# Designing a minibinder for a ribonuclease P protein

The target is the ribonuclease P protein component of a Planctomycetota bacterium.

Target sequence: MPTATSTTAESEPHGYGLPGSARVRRNREFSRIYSRGTRASGPLLTVVALRRRDAGHRVGLSVAKIHGAAVRRNKIKRLLREAFRLERPTLPGQFDLVLIPKQRPGKFALAALRAELRSLVERVAHGGGRPRRPRRKSE

Starting binder: DDRRRKRRLLRRLLRYLRRAARRRRDDSQYAFLLDLLEDNPEFIFSFSEDELRDAARSPRAFRRFFRRFMRRNFDFDSDDD

Folding the sequences together gives this model.
Amino acid sequence: MPTATSTTAESEPHGYGLPGSARVRRNREFSRIYSRGTRASGPLLTVVALRRRDAGHRVGLSVAKIHGAAVRRNKIKRLLREAFRLERPTLPGQFDLVLIPKQRPGKFALAALRAELRSLVERVAHGGGRPRRPRRKSE
Amino acid sequence: DDRRRKRRLLRRLLRYLRRAARRRRDDSQYAFLLDLLEDNPEFIFSFSEDELRDAARSPRAFRRFFRRFMRRNFDFDSDDD
Repeated sequence: MPTATSTTAESEPHGYGLPGSARVRRNREFSRIYSRGTRASGPLLTVVALRRRDAGHRVGLSVAKIHGAAVRRNKIKRLLREAFRLERPTLPGQFDLVLIPKQRPGKFALAALRAELRSLVERVAHGGGRPRRPRRKSE
Repeated sequence: DDRRRKRRLLRRLLRYLRRAARRRRDDSQYAFLLDLLEDNPEFIFSFSEDELRDAARSPRAFRRFFRRFMRRNFDFDSDDD
């Protein structure tokens, strides 16, 4: 029964997570991004982007509790982190990004999140922010 | 009843947010909350009528409301300490 080796290997078998330096870490940072950042929105998520002086992009996640129980919210967070990780090397600009998924039925698909994240960040980087919003009719 | 009153307060808050987002373009909190409430008006039911009324009294009251709104309704992925 003799193996200690497996414990070390299993604690980090997949380096799929983001490094801490790529994360928005403090509540004050989230508040600054909300206050000063540029917002862009699509059917799956809203991005609030604050331009950085330093190289690279950082990500913060903000998931509404109306998405459901903690297990579902944690799955959404994992998908958003993965989408950001995969797109990060080629995203334009240098931003602190807060990703805010929209309430919707069904599952989020990773490929769709990746595409929308890229599109929204491109919009912010090229001087676009929020497109004009159609009027809402529900009451 | 309570739902009807809160819907009236929502309409007042949305008018305020539309004006504030135009006047204070450097502060994206107004435009963000406007979009969020237009997409998800049910968020207002997590607040009292007094809280909804107070949100539009001043920019300082709005920032307090916004912070409380986000804490109450969102799960931030900040470091937990």

All structures are computed, and each mutation's effect is inferred from predictions rather than measured.

## The binder's second helix and strand

Binder S28 hydrogen-bonds to the backbone of target Y34, S35 and G37, while binder D35 forms salt bridges with target R39 and R133. Is S28A with D35H a downgrade from the starting baseline?

Yes, a predicted downgrade. A28 keeps only the backbone bond to S35, and H35 hydrogen-bonds to R39 without a salt bridge. Losing the hydroxyl or the negative charge could be responsible.

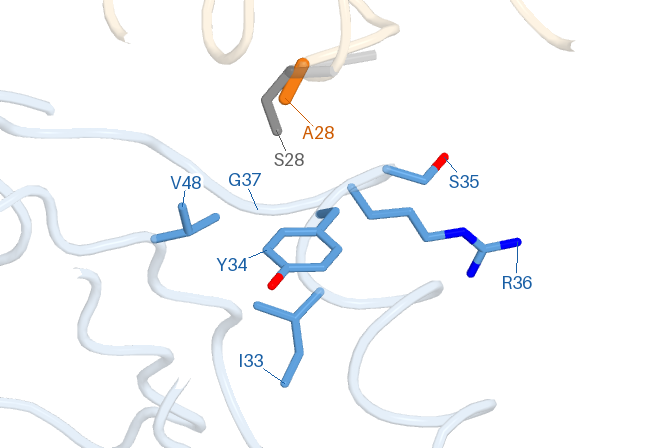
S28A near target Y34, S35 and G37, with the old side chain gray, the new one orange and target residues blue. These views use one predicted model apiece and draw its polar contacts as dashes; the description keeps to bonds found in a majority of the models.

Binder F74 lies against target S62, V63 and A64, and binder D77 pairs with target L61's backbone and R81's charge. How would the binder fare with F74K and D77N?

Likely far worse than the baseline, with no reliable placement on the target. Lysine brings positive charge to an already basic surface, and asparagine cannot form the salt bridge; either may matter.

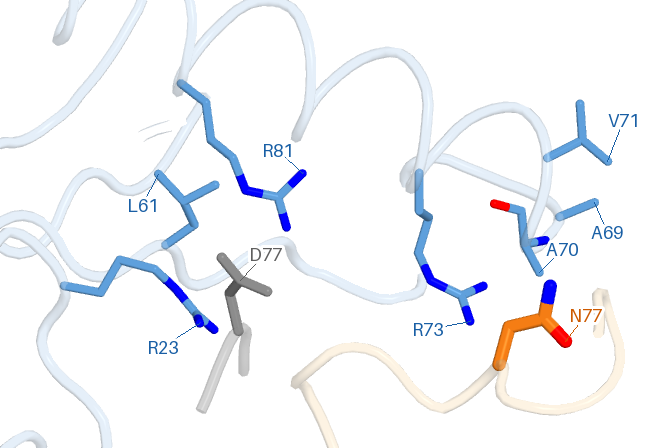
D77N, laid onto the earlier pose, near target L61 and R81.

Next to F74, binder F76 rests on target Y34 and S62. Do F74I and F76K make a better or a worse binder?

A worse one, by prediction. I74 misses V63, while K76 turns to target N27 and F30. Giving up these aromatic rings probably weakens the packing.

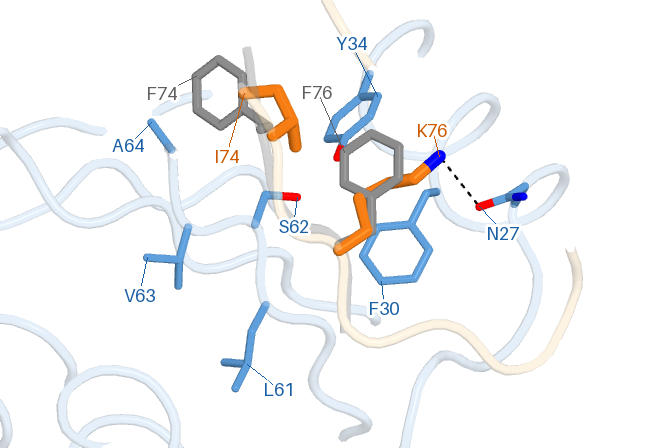
F74I and F76K near target N27, F30, Y34 and S62–A64.

## The surface around target Y34 and R39

Binder E38 forms a salt bridge with target R133, and binder M70 touches target Y34. Should E38A with M70E count as a downgrade?

Yes, a large predicted one, leaving no dependable pose. A charge beside Y34's ring may be costly, though the loss of E38's charge could also contribute.

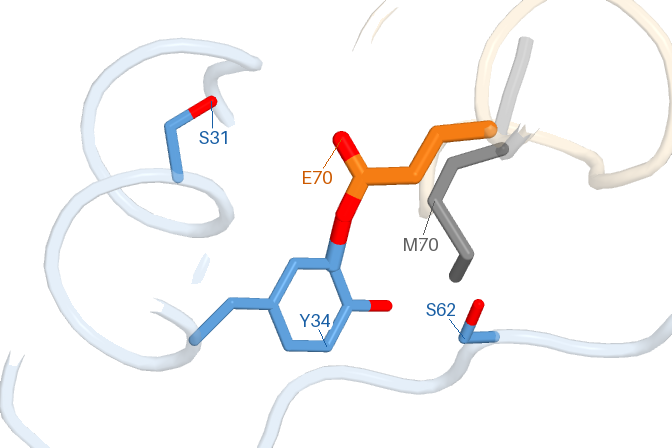
M70E near target S31, Y34 and S62.

Binder F32 sits against target R39 and I100, and binder F66 against target Y34. How would F32W with F66M compare with the baseline?

Likely far worse, and the model cannot place the binder with confidence. Tryptophan may be too bulky here, or methionine may cover Y34 poorly.

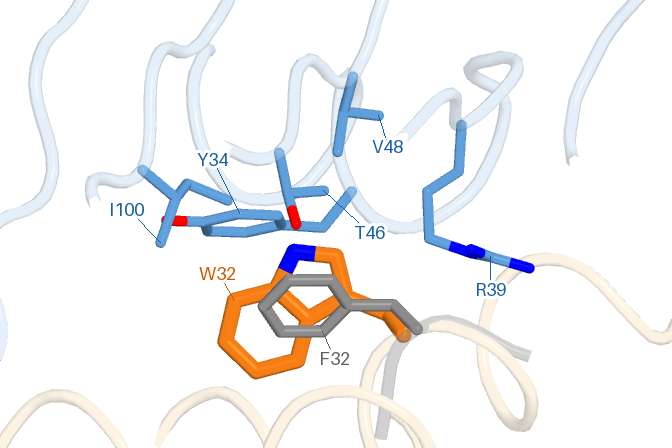
F32W, laid onto the earlier pose, near target R39, V48 and I100.

Binder S28 bonds to the target backbone at Y34, S35 and G37, and binder D39 forms salt bridges with target K102 and R136. Do S28N and D39E help or hurt?

They are predicted to help, and become the baseline. N28 keeps the bonds to S35 and G37, while E39 only grazes K102. With contacts lost, the gain has no evident structural explanation.

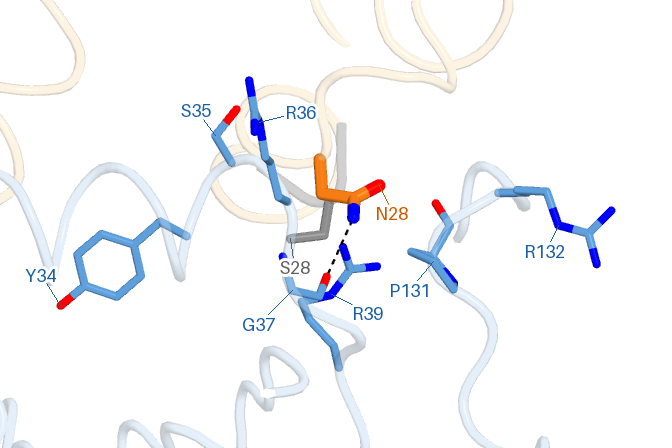
S28N near target Y34, S35 and G37.

## The strand along target L61–K65

Binder E39 brushes target K102, and binder F74 covers target S62–A64. Is E39R with F74W a step down?

Yes, a steep predicted drop, with no trustworthy pose. Tryptophan may crowd the strand, and arginine may repel K102, but this pair cannot separate those effects.

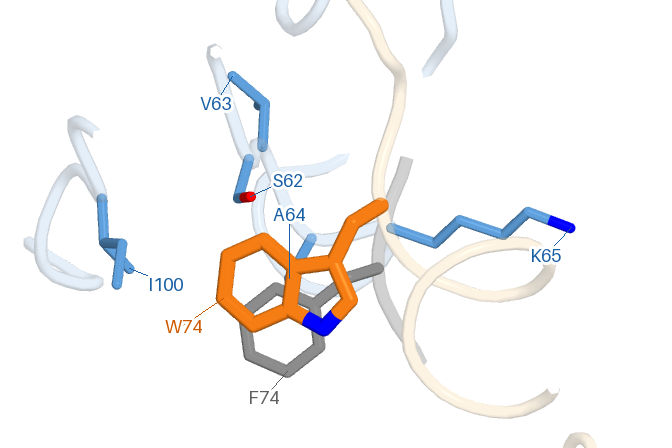
F74W near target S62–K65 and I100.

Binder D35 forms a salt bridge with target R39. Binder D75 bonds to target V63's backbone and pairs with the charges of R73 and K77. How would D35L with D75G fare?

Likely far worse than the baseline. The binder shifts, L35 merely rests on R39, and G75 scarcely reaches target K65. Removing the carboxylates probably costs attraction, and flexible glycine may loosen the strand.

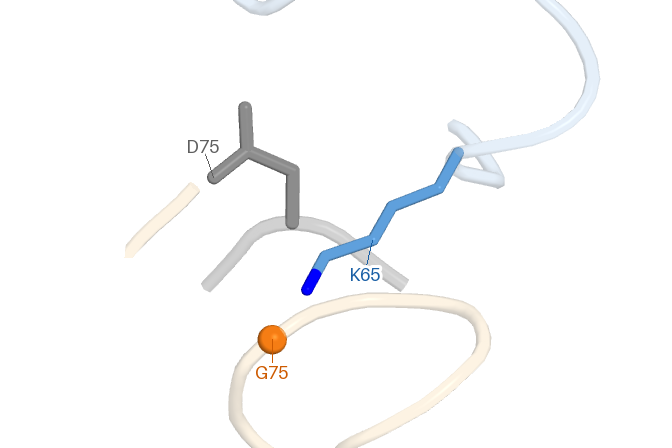
D75G near target K65, with the old binder laid onto the new pose.

Binder F66 contacts target Y34, and binder F74 contacts target S62–A64. Do F66M and F74E give a better or a worse binder?

A much worse one, the model predicts, with its position left uncertain. Glutamate probably suits this uncharged patch poorly, although F66M has now appeared in a second steep decline.

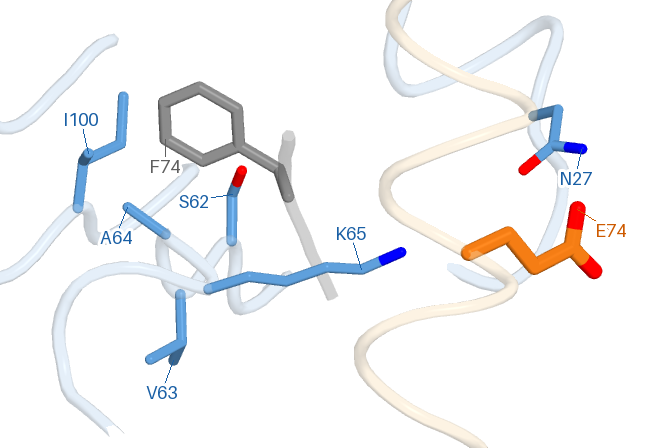
F74E, laid onto the earlier pose, near target S62–A64 and I100.

## Helix and strand contacts with target S35 and K65–I66

Binder Q29 leans on target Y34 and S35, and binder F43 on target A64 and I66. Is Q29R with F43H a downgrade?

No, a predicted upgrade, and both mutations are kept. R29 holds the same partners, while H43 retains I66 but not A64. These contacts do not account for the improvement.

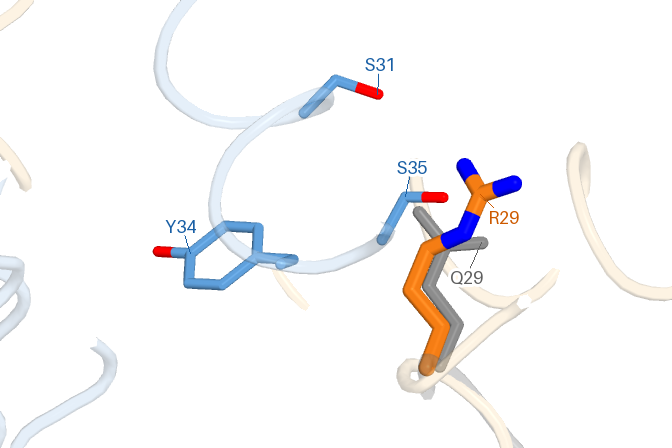
Q29R near target S31, Y34 and S35.

Binder D27 only skims target S35, as binder A31 does target R39. How would the binder do with D27S and A31Y?

Likely worse than the baseline. S27 has no lasting contact, and Y31 adds little. Nearby, binder N28 bonds differently to S35 and binder R29 leaves target Y34, suggesting that the helix is disturbed.

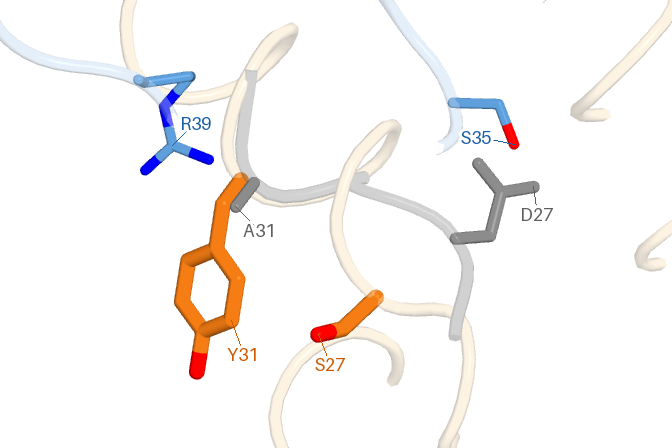
A31Y and D27S near target S35 and R39.

Binder N73 and D75 make backbone bonds to target K65 and V63, and D75 also attracts target R73 and K77. Are N73F and D75P for better or worse?

For worse, according to the prediction. F73 hardly meets target A64 and K65, and P75 simply rests on K65. Proline lacks both a backbone NH and a charge, which plausibly explains the lost pairing.

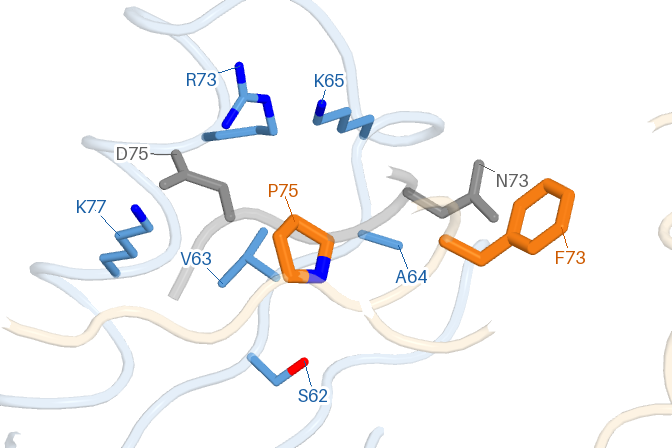
D75P and N73F near target V63, K65, R73 and K77.

## The patches at target V48, F30 and S62

Binder F32 now touches target Y34, R39, V48 and I100, while binder S78 has no persistent partner. Should F32L with S78A be considered a downgrade?

No, it is a predicted upgrade and the new baseline. L32 keeps its contacts except I100, A78 meets target R25, and binder D35 settles against R39. Smaller side chains may let the binder sit more snugly.

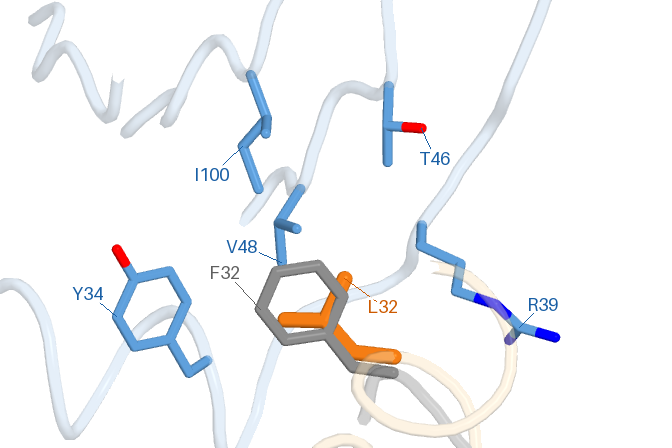
F32L near target Y34, R39, V48 and I100.

Binder R72 hydrogen-bonds through its backbone to target K65, and binder F74 covers target S62–A64 and I100. How would R72D with F74W fare?

Likely worse than the baseline. Both positions keep their partners, so the contacts offer no explanation. Tryptophan at 74 has accompanied a decline before, hinting at a size limit.

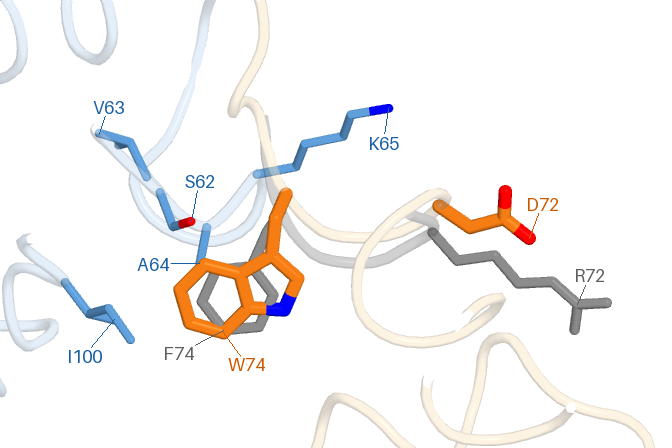
F74W and R72D near target S62–K65 and I100.

Binder R25 makes no regular contact, and binder F76 lies on target F30 and S62. Do R25P and F76T improve or weaken the binder?

They improve it in the prediction and are carried forward. T76 still touches F30 and now hydrogen-bonds to S62, while P25 stays clear of the target. Threonine suits strands, but proline stiffening its loop could also help.

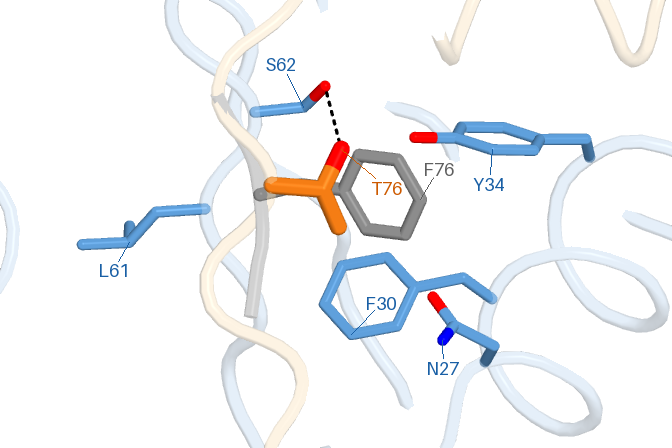
F76T near target F30, Y34 and S62.

Binder H43 touches target I66, and binder F74 spans target S62–A64 and I100. Is H43L with F74Y a downgrade?

No, essentially a lateral move in the prediction, so the baseline stays. Both replacements keep the same partners, and tyrosine probably preserves the fit of phenylalanine's ring.

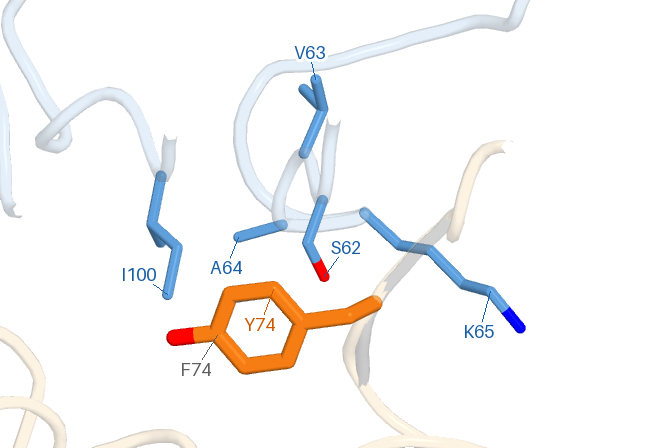
F74Y near target S62–A64 and I100.

Binder L32 nestles against target Y34, R39 and V48, and binder E39 against target K102. How would L32M with E39R compare?

Likely on par with the baseline, which is retained. M32 loses V48 and R39 of the binder puts a like charge beside K102, while binder N40 gains a hydrogen bond to target Q103. This tolerance suggests that F74W drove the earlier decline with E39R, though the baselines differ.

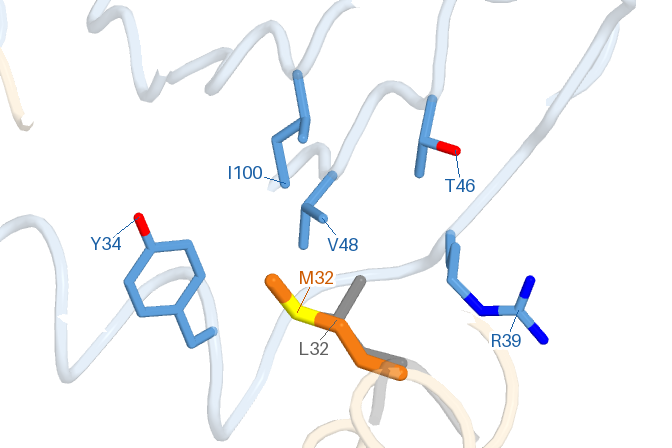
L32M near target Y34, R39 and V48.

## What this target wants

The best design carries R25P, S28N, Q29R, F32L, D39E, F43H, F76T and S78A. It is predicted to be far better than the start, with a confidently modelled interface.

Final binder: DDRRRKRRLLRRLLRYLRRAARRRPDDNRYALLLDLLEENPEHIFSFSEDELRDAARSPRAFRRFFRRFMRRNFDTDADDD

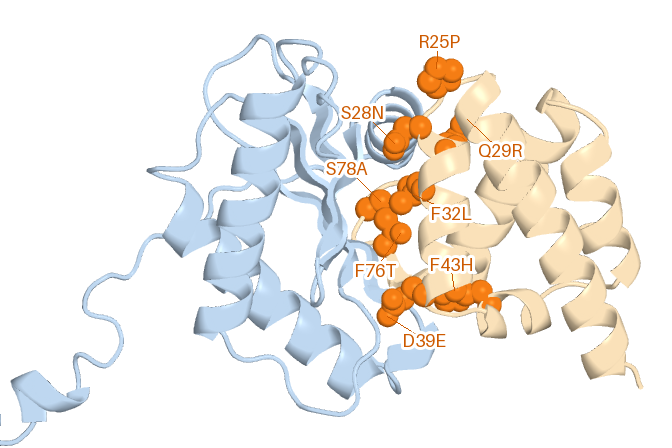
The final complex, with the target pale blue, the binder pale orange and side chains that differ from the start as orange spheres.

Mutations came in pairs, so preferences at single positions are inferences. The predictions favor a binder that pairs its backbone with target L61, V63 and K65. Along this stretch, they favor phenylalanine or tyrosine at binder 74 and threonine at 76, beside target S62. Aspartates at binder 75, 77 and 79 meet target R73 and K77, R81, and R25, respectively.

On the helical side, they favor asparagine at binder 28 for the target backbone, leucine at 32 against target Y34 and V48, and aspartate at 35 beside target R39. Binder R29, F66 and M70 also cover Y34. Binder positions 39 and 43 appear more forgiving.

The predictions argue against tryptophan at binder 32 or 74, charge at 70 or 74, methionine at 66, lysine at 76, and glycine or proline at 75.